# Editing a nanobody against a YceI-like protein

The target is a YceI-like domain-containing protein from Salinimicrobium: MKKLMLIALLLLSGALVHAQNNFHEKKVTVLPTSQLSINGDTNINKFECVFDTEYLNEGKKVYYSRRDSIMKFTGAILVLNTQGFDCGNKGINQDFHDLIKSDEYPEIHLEINQVRLRTSEFGVATICITMAGKQKYYEVPINIKDGKIAEFQGELELNIKDFGLEPPKKLFGIIVVKDDIEINFDLKVKK

The starting nanobody, numbered sequentially along its chain: QLQLVESGGGLVQAGGSMRLSCAASRNIDDLAMGWHRQAPGKQRELVAKIKDGLILYADSVKGRFTISRDNTKNTVYLQMNSLKVEDTAVYYCAALIISKREYYWGQGTQVTVSS

Here is the predicted structure of the unmutated complex.
Amino acid sequence: MKKLMLIALLLLSGALVHAQNNFHEKKVTVLPTSQLSINGDTNINKFECVFDTEYLNEGKKVYYSRRDSIMKFTGAILVLNTQGFDCGNKGINQDFHDLIKSDEYPEIHLEINQVRLRTSEFGVATICITMAGKQKYYEVPINIKDGKIAEFQGELELNIKDFGLEPPKKLFGIIVVKDDIEINFDLKVKK
Amino acid sequence: QLQLVESGGGLVQAGGSMRLSCAASRNIDDLAMGWHRQAPGKQRELVAKIKDGLILYADSVKGRFTISRDNTKNTVYLQMNSLKVEDTAVYYCAALIISKREYYWGQGTQVTVSS
Repeated sequence: MKKLMLIALLLLSGALVHAQNNFHEKKVTVLPTSQLSINGDTNINKFECVFDTEYLNEGKKVYYSRRDSIMKFTGAILVLNTQGFDCGNKGINQDFHDLIKSDEYPEIHLEINQVRLRTSEFGVATICITMAGKQKYYEVPINIKDGKIAEFQGELELNIKDFGLEPPKKLFGIIVVKDDIEINFDLKVKK
Repeated sequence: QLQLVESGGGLVQAGGSMRLSCAASRNIDDLAMGWHRQAPGKQRELVAKIKDGLILYADSVKGRFTISRDNTKNTVYLQMNSLKVEDTAVYYCAALIISKREYYWGQGTQVTVSS
């Protein structure tokens, strides 16, 4: 009985150590040809806030492991300075900054924690969004093109009230910004 | 519609300094303004960019070059110090309308750094 318990403990410890040794380090760079935008609606029109992806061109160390169809990541994070967005005019830019409380929270973070591959070109990413000091997790279908320059394309729908945010009302309540927004990305990454 | 005109280029000895200017034909307060350069046989590369208080430098020029703007003159500047022979290039002023993903370019000004 005691010998069998000790053997089982050692086997479990060995399995855990073996899994940790599968992590790989890669220095990656998000290319300026990447696209990232936040899209939303009002009761009368649509708007798009575009991010200047040249501000993401700094190389980063990313750690990853793959076991079967699951890839896990550490350090796969985009740090989006809110000043890097442009919504097409000064008034909408101010409304955007007010909405996300950019004076208090100058950064939006997108972190990829995991990708479950369905094919070599399609998977579901677990993405953590940090916005206005709150974190929320999303499961996001993504298209993948591997190579010297890898591409990751997807759409993430979220509700701003999940982050404790309230959409502004304009023109004495005639224009109402809807709660749902969509983050669109087409990331080109040099490995 | 938007026109950009560079000035201040020329010949300078290594270790020297030079200031480039870029005058815009209209107000630039809401634009991302910057400098790119292209050496012979090379691709055009970002040197520096400024939007409001957000500044980006290429690693190769960080600490030696300073971008700044004067909104009252619709002008952007690149102060280049401690110049090296590898800084020799045509320098282009650029304006980026981020929301449209559209670049506007100046004609370029030659900077030549001699040893």

Every structure and binding outcome here is a prediction from a modeled interface, not a measurement.

Step 1. R101D, in the binder's CDR3, is predicted to diminish binding. Arg101 forms a salt bridge with target Glu48 and rests against target Val50, while aspartate holds no lasting contact. Placing a negative charge near Glu48 probably adds to the cost. The starting design remains the baseline.

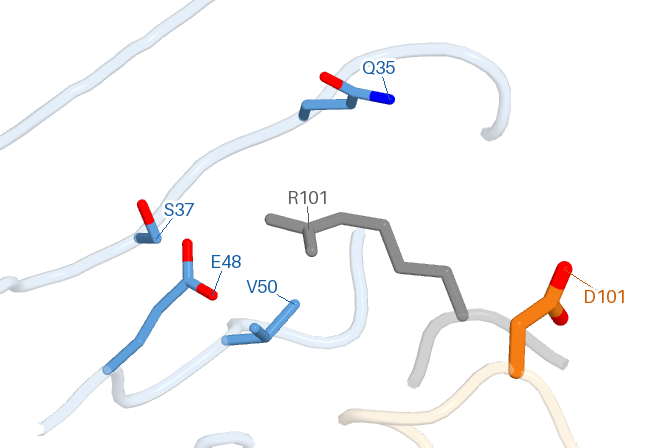
R101D near target Glu48 and Val50, with the old side chain gray, the new one orange and target residues blue. The close-ups each come from a single predicted structure, whose polar contacts are dashed; the description keeps to bonds found in a majority of the models.

Step 2. L96T, also in CDR3, is predicted to boost binding and becomes the baseline. Leucine only grazes target Asp52, and threonine has no steady partner, so the benefit may be indirect. Binder Lys51 gains a hydrogen bond to the backbone of target Phe85, while binder Tyr103 loses one to target Glu54.

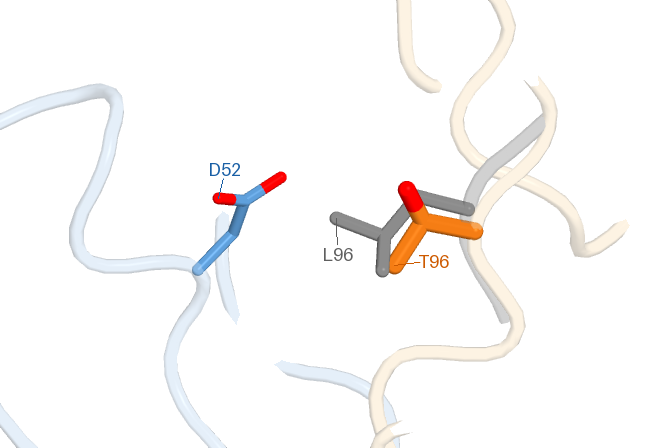
L96T beside target Asp52.

Step 3. With L56I in CDR2 and S99R in CDR3, predicted binding is weaker. Isoleucine keeps leucine's contact with target Tyr55. Arginine reaches target Val50, Cys87, Gly88 and the Glu48 backbone, but gives up serine's side-chain hydrogen bond to Asp86. Binder Lys51 also loses its bond to the target Gln83 backbone. Either edit could be responsible, and neither is kept.

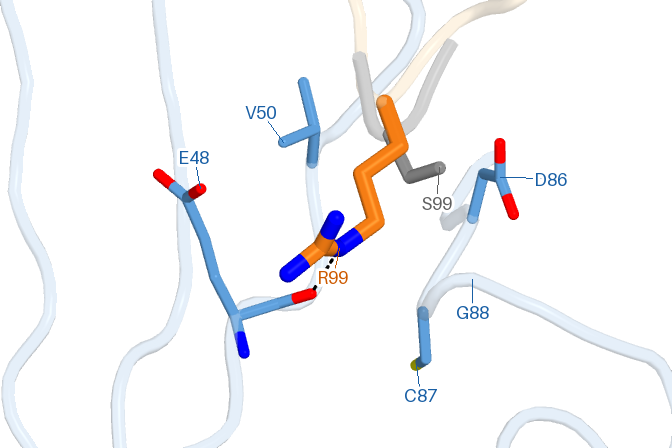
S99R among target Glu48, Val50, Asp86, Cys87 and Gly88.

Step 4. The CDR3 variant I98Y is predicted to bind far worse and is dropped. Like isoleucine, tyrosine lies against target Val50, Asp52 and Asp86, and it adds hydrogen bonds to both aspartates. These contacts do not explain the loss, though the ring may be too bulky here.

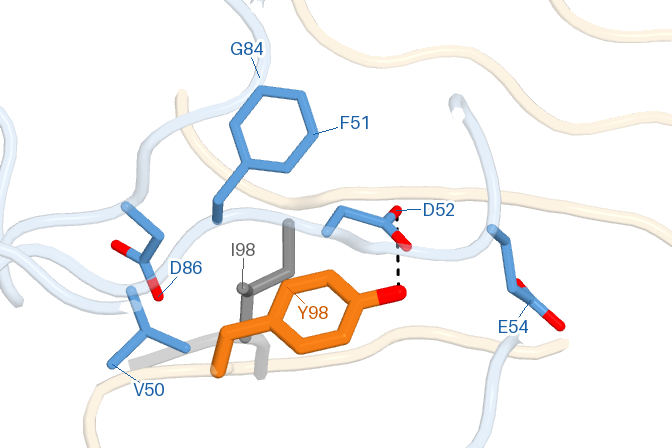
I98Y with target Val50, Asp52, Asp86 and their neighbors.

Step 5. K49L and L56E, both in CDR2, are together predicted to diminish binding greatly, so the baseline stands. Binder Lys49 normally forms salt bridges with target Asp52 and Glu54, and Leu56 leans on target Tyr55. The variant cannot be placed reliably, but removing a positive charge and adding a negative one plausibly suits this acidic patch poorly.

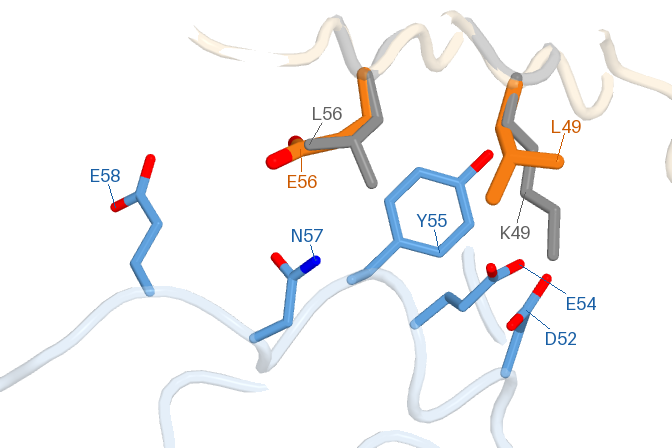
K49L and L56E laid onto the earlier design's pose, near target Asp52, Glu54 and Tyr55.

Step 6. A32S, in CDR1, leaves predicted binding essentially unchanged and is not kept. Both side chains only brush target Asp52. Binder Ser99 gains contacts with target Val50 and Gly88, perhaps offsetting the loss of binder Arg101's contacts and of the bond from binder Lys51 to target Gln83.

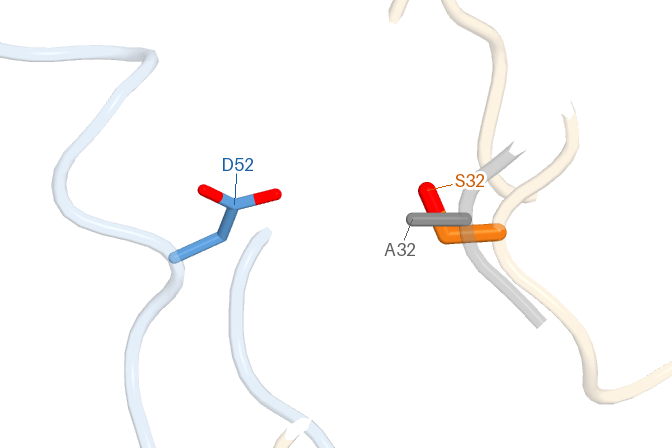
A32S next to target Asp52.

Step 7. With S99N and Y103R in CDR3, predicted binding is stronger, and both enter the baseline. Asn99 hydrogen-bonds to the backbones of target Glu48 and Asp86 and settles against Asp86, Cys87 and Gly88, where serine engaged only Asp86. Arg103 forms a salt bridge with target Glu54, replacing a tyrosine that had no stable contact. Both look useful, but their shares cannot be separated.

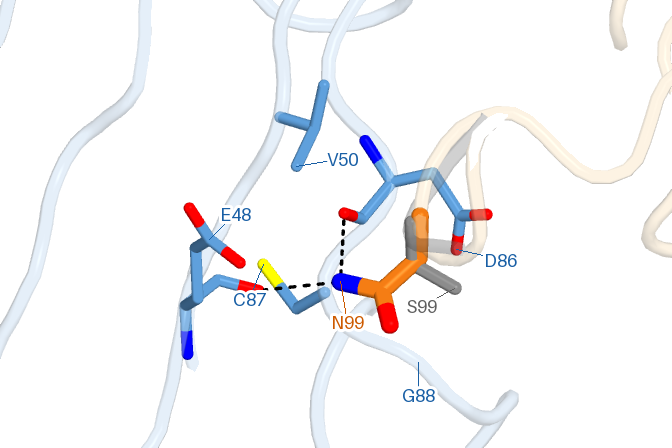
S99N with target Glu48, Val50, Asp86, Cys87 and Gly88.

Step 8. I50F in CDR2 and I97H in CDR3 give a design predicted to bind more weakly, and both are discarded. Position 50 still only skims target Tyr55, and position 97 skims target Asp86 and now Gly88. The damage may be indirect: binder Lys51 loses its bonds to the target Gln83 and Phe85 backbones, and binder Lys49 loses its packing against target Asp52.

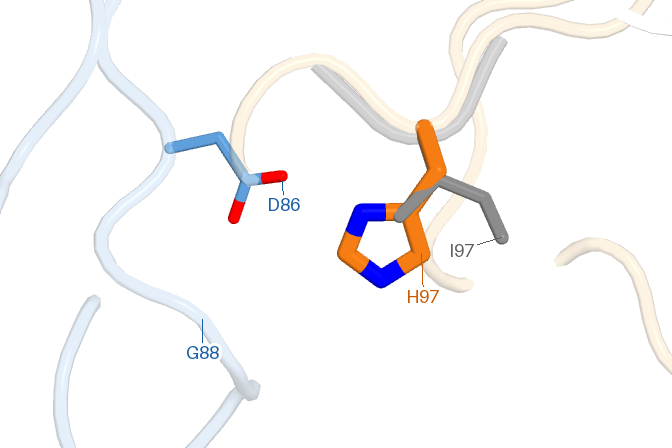
I97H near target Asp86 and Gly88.

Step 9. Predicted binding is sharply reduced by L54V with L56W in CDR2, and neither is kept. Leu54 touches target Tyr55, Asn81 and Gln83 and bonds to Tyr55 through its backbone, whereas valine retains only Gln83. Tryptophan still meets Tyr55, but binder Lys51 again loses its bonds to target Gln83 and Phe85. Shrinking one leucine while enlarging the other may unseat the loop.

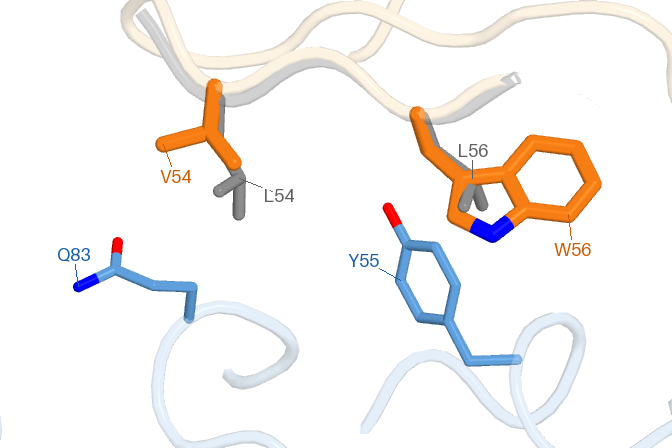
L54V and L56W near target Tyr55 and Gln83, with the old binder laid onto the new pose.

Step 10. After K51R in CDR2, predicted binding is about the same, so lysine stays. Arginine preserves the hydrogen bonds to the target Gln83 and Phe85 backbones and adds a salt bridge with Asp86. The extra bridge brings no clear gain, suggesting that the shared backbone bonds matter more.

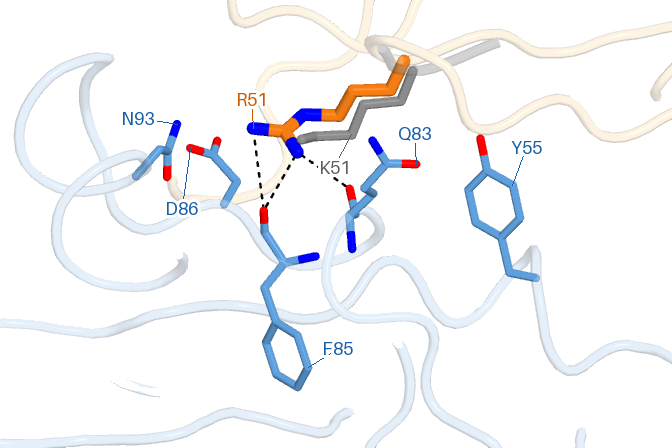
K51R with target Tyr55, Gln83, Phe85 and Asp86.

Step 11. The CDR3 variant I98V is predicted to bind more tightly and becomes the baseline. Valine, one carbon smaller, still fits against target Val50, Asp52 and Asp86, although a backbone hydrogen bond to Asp86 goes. Binder Lys51 gains packing against target Tyr55 and Gly84. Taken with I98Y, this suggests that a compact side chain lets the neighboring loop sit closer.

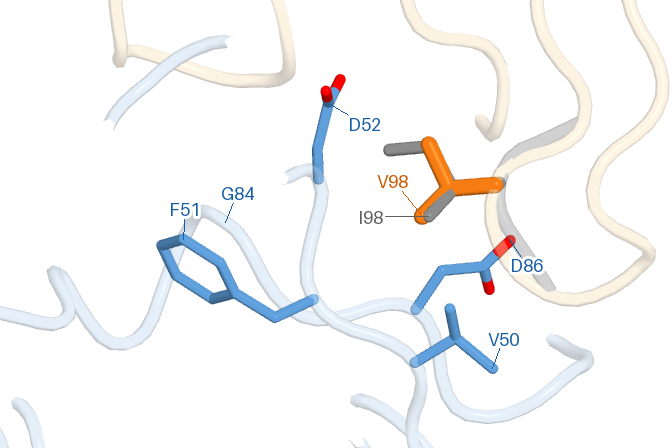
I98V among target Val50, Asp52, Gly84 and Asp86.

Step 12. L56Y, in CDR2, makes predicted binding much weaker and is dropped. Leucine lies against target Tyr55, but the variant has no dependable modeled position, so its contacts are unknown. An aromatic ring may fit poorly here, which would agree with the pair containing L56W.

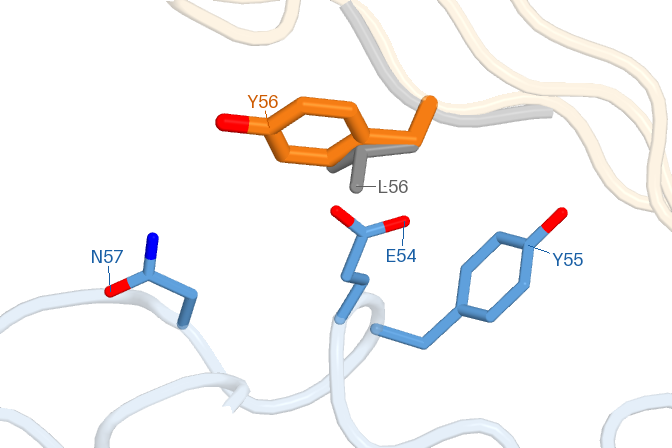
L56Y laid onto the earlier design's pose, near target Glu54, Tyr55 and Asn57.

Step 13. With R101Y in CDR3, the design is predicted to bind worse, so arginine stays. Tyrosine keeps the contact with target Val50 and adds Gln35, but loses the salt bridge with Glu48. Both replacements tried here give up that bridge, pointing to a need for positive charge.

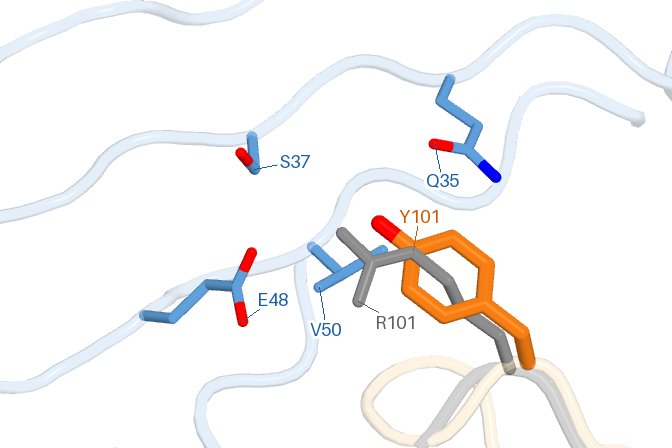
R101Y beside target Gln35, Ser37, Glu48 and Val50.

Step 14. I97K and N99G, both in CDR3, are predicted to diminish binding greatly and are not kept. Lysine, like isoleucine, hardly reaches target Asp86. Glycine keeps a backbone bond to Asp86 but sheds asparagine's other contacts, and binder Asp29 loses a salt bridge with target Lys90. Losing asparagine seems the likelier cause, though the pair does not isolate it.

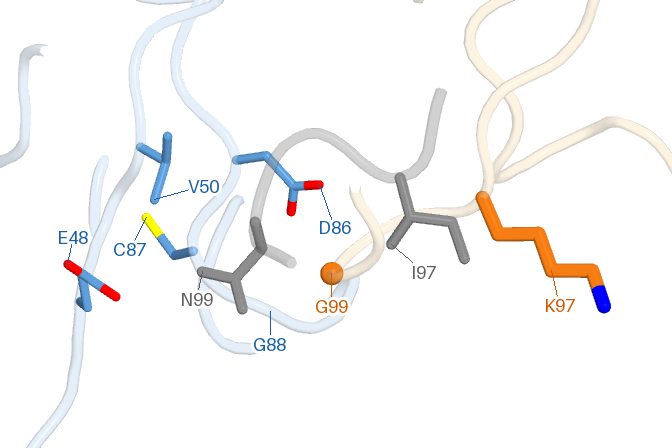
N99G and I97K near target Glu48, Asp86, Cys87 and Gly88.

Step 15. Predicted binding is effectively unchanged by D29E in CDR1, and the baseline keeps aspartate. Either acid forms the salt bridge with target Lys90, so this contact appears to tolerate the extra length.

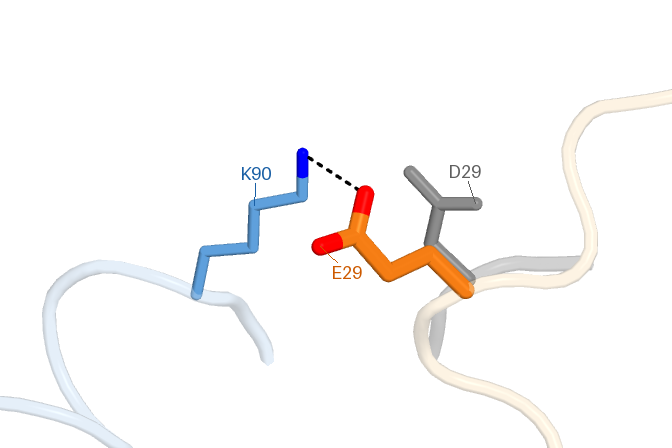
D29E beside target Lys90.

Step 16. The CDR2 variant G53D is predicted to bind about as well as the baseline and is not adopted. Glycine only grazes target Gln83, while the variant bonds to it through the backbones of binder Asp53 and Leu54. The contacts do not explain why this brings no gain.

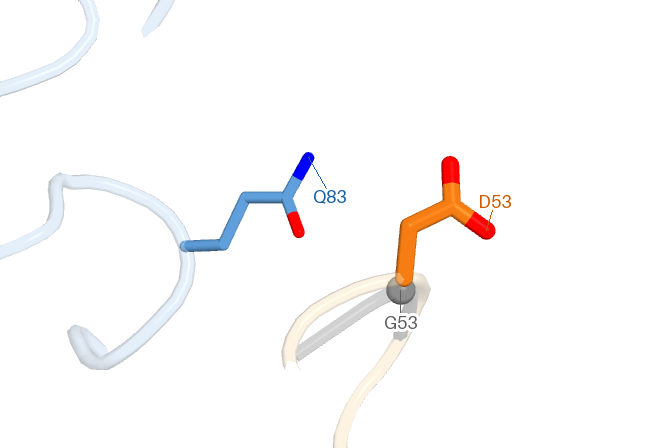
G53D next to target Gln83.

Step 17. With K49M and G53H in CDR2, predicted binding is far weaker, and the baseline holds. Methionine still lies against target Glu54 and Tyr55 but cannot form lysine's salt bridges with Asp52 and Glu54. Histidine, like glycine, scarcely meets target Gln83. The lost charge is the likely cause, although Lys49 is never edited alone.

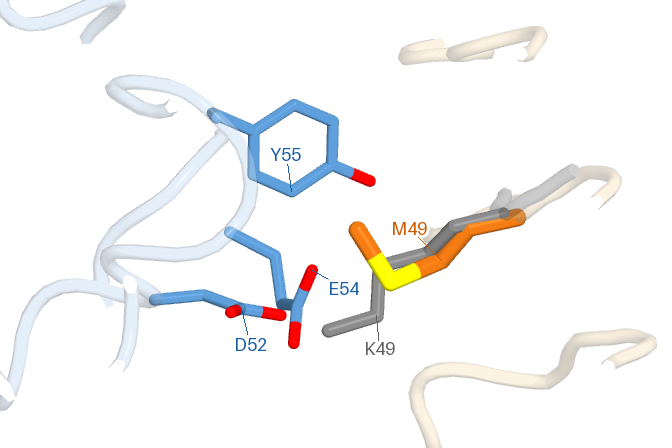
K49M with target Asp52, Glu54 and Tyr55.

The best design carries L96T, I98V, S99N and Y103R, has a confidently modeled interface, and is predicted to bind far better than the start: QLQLVESGGGLVQAGGSMRLSCAASRNIDDLAMGWHRQAPGKQRELVAKIKDGLILYADSVKGRFTISRDNTKNTVYLQMNSLKVEDTAVYYCAATIVNKRERYWGQGTQVTVSS

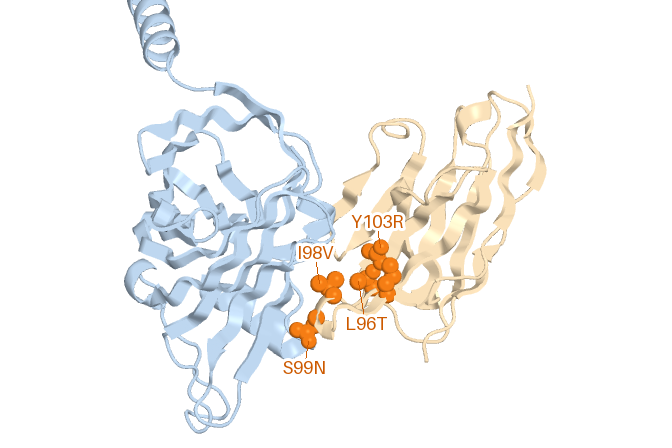
The final complex, with the target pale blue, the binder pale orange and side chains that differ from the start as orange spheres.

Against this target, the predictions favor positive side chains facing its acidic residues: binder Lys49 at target Asp52 and Glu54, binder Arg101 at target Glu48, and binder Arg103 at target Glu54. Target Lys90 pairs with either acid at binder position 29. They also favor hydrogen-bond donors that reach the target's backbone, with lysine or arginine at binder position 51 and asparagine at 99.

For packing, the predictions prefer modest aliphatic side chains: leucines at binder positions 54 and 56 around target Tyr55, and valine at 98 against target Val50, Asp52 and Asp86. Just off the interface, threonine is preferred to leucine at binder position 96. The edits to avoid are those that remove the positive charge at 49 or 101, put aromatic rings at 56 or 98, or probably strip the side chain from 99. Extra contacts alone do not guarantee stronger predicted binding.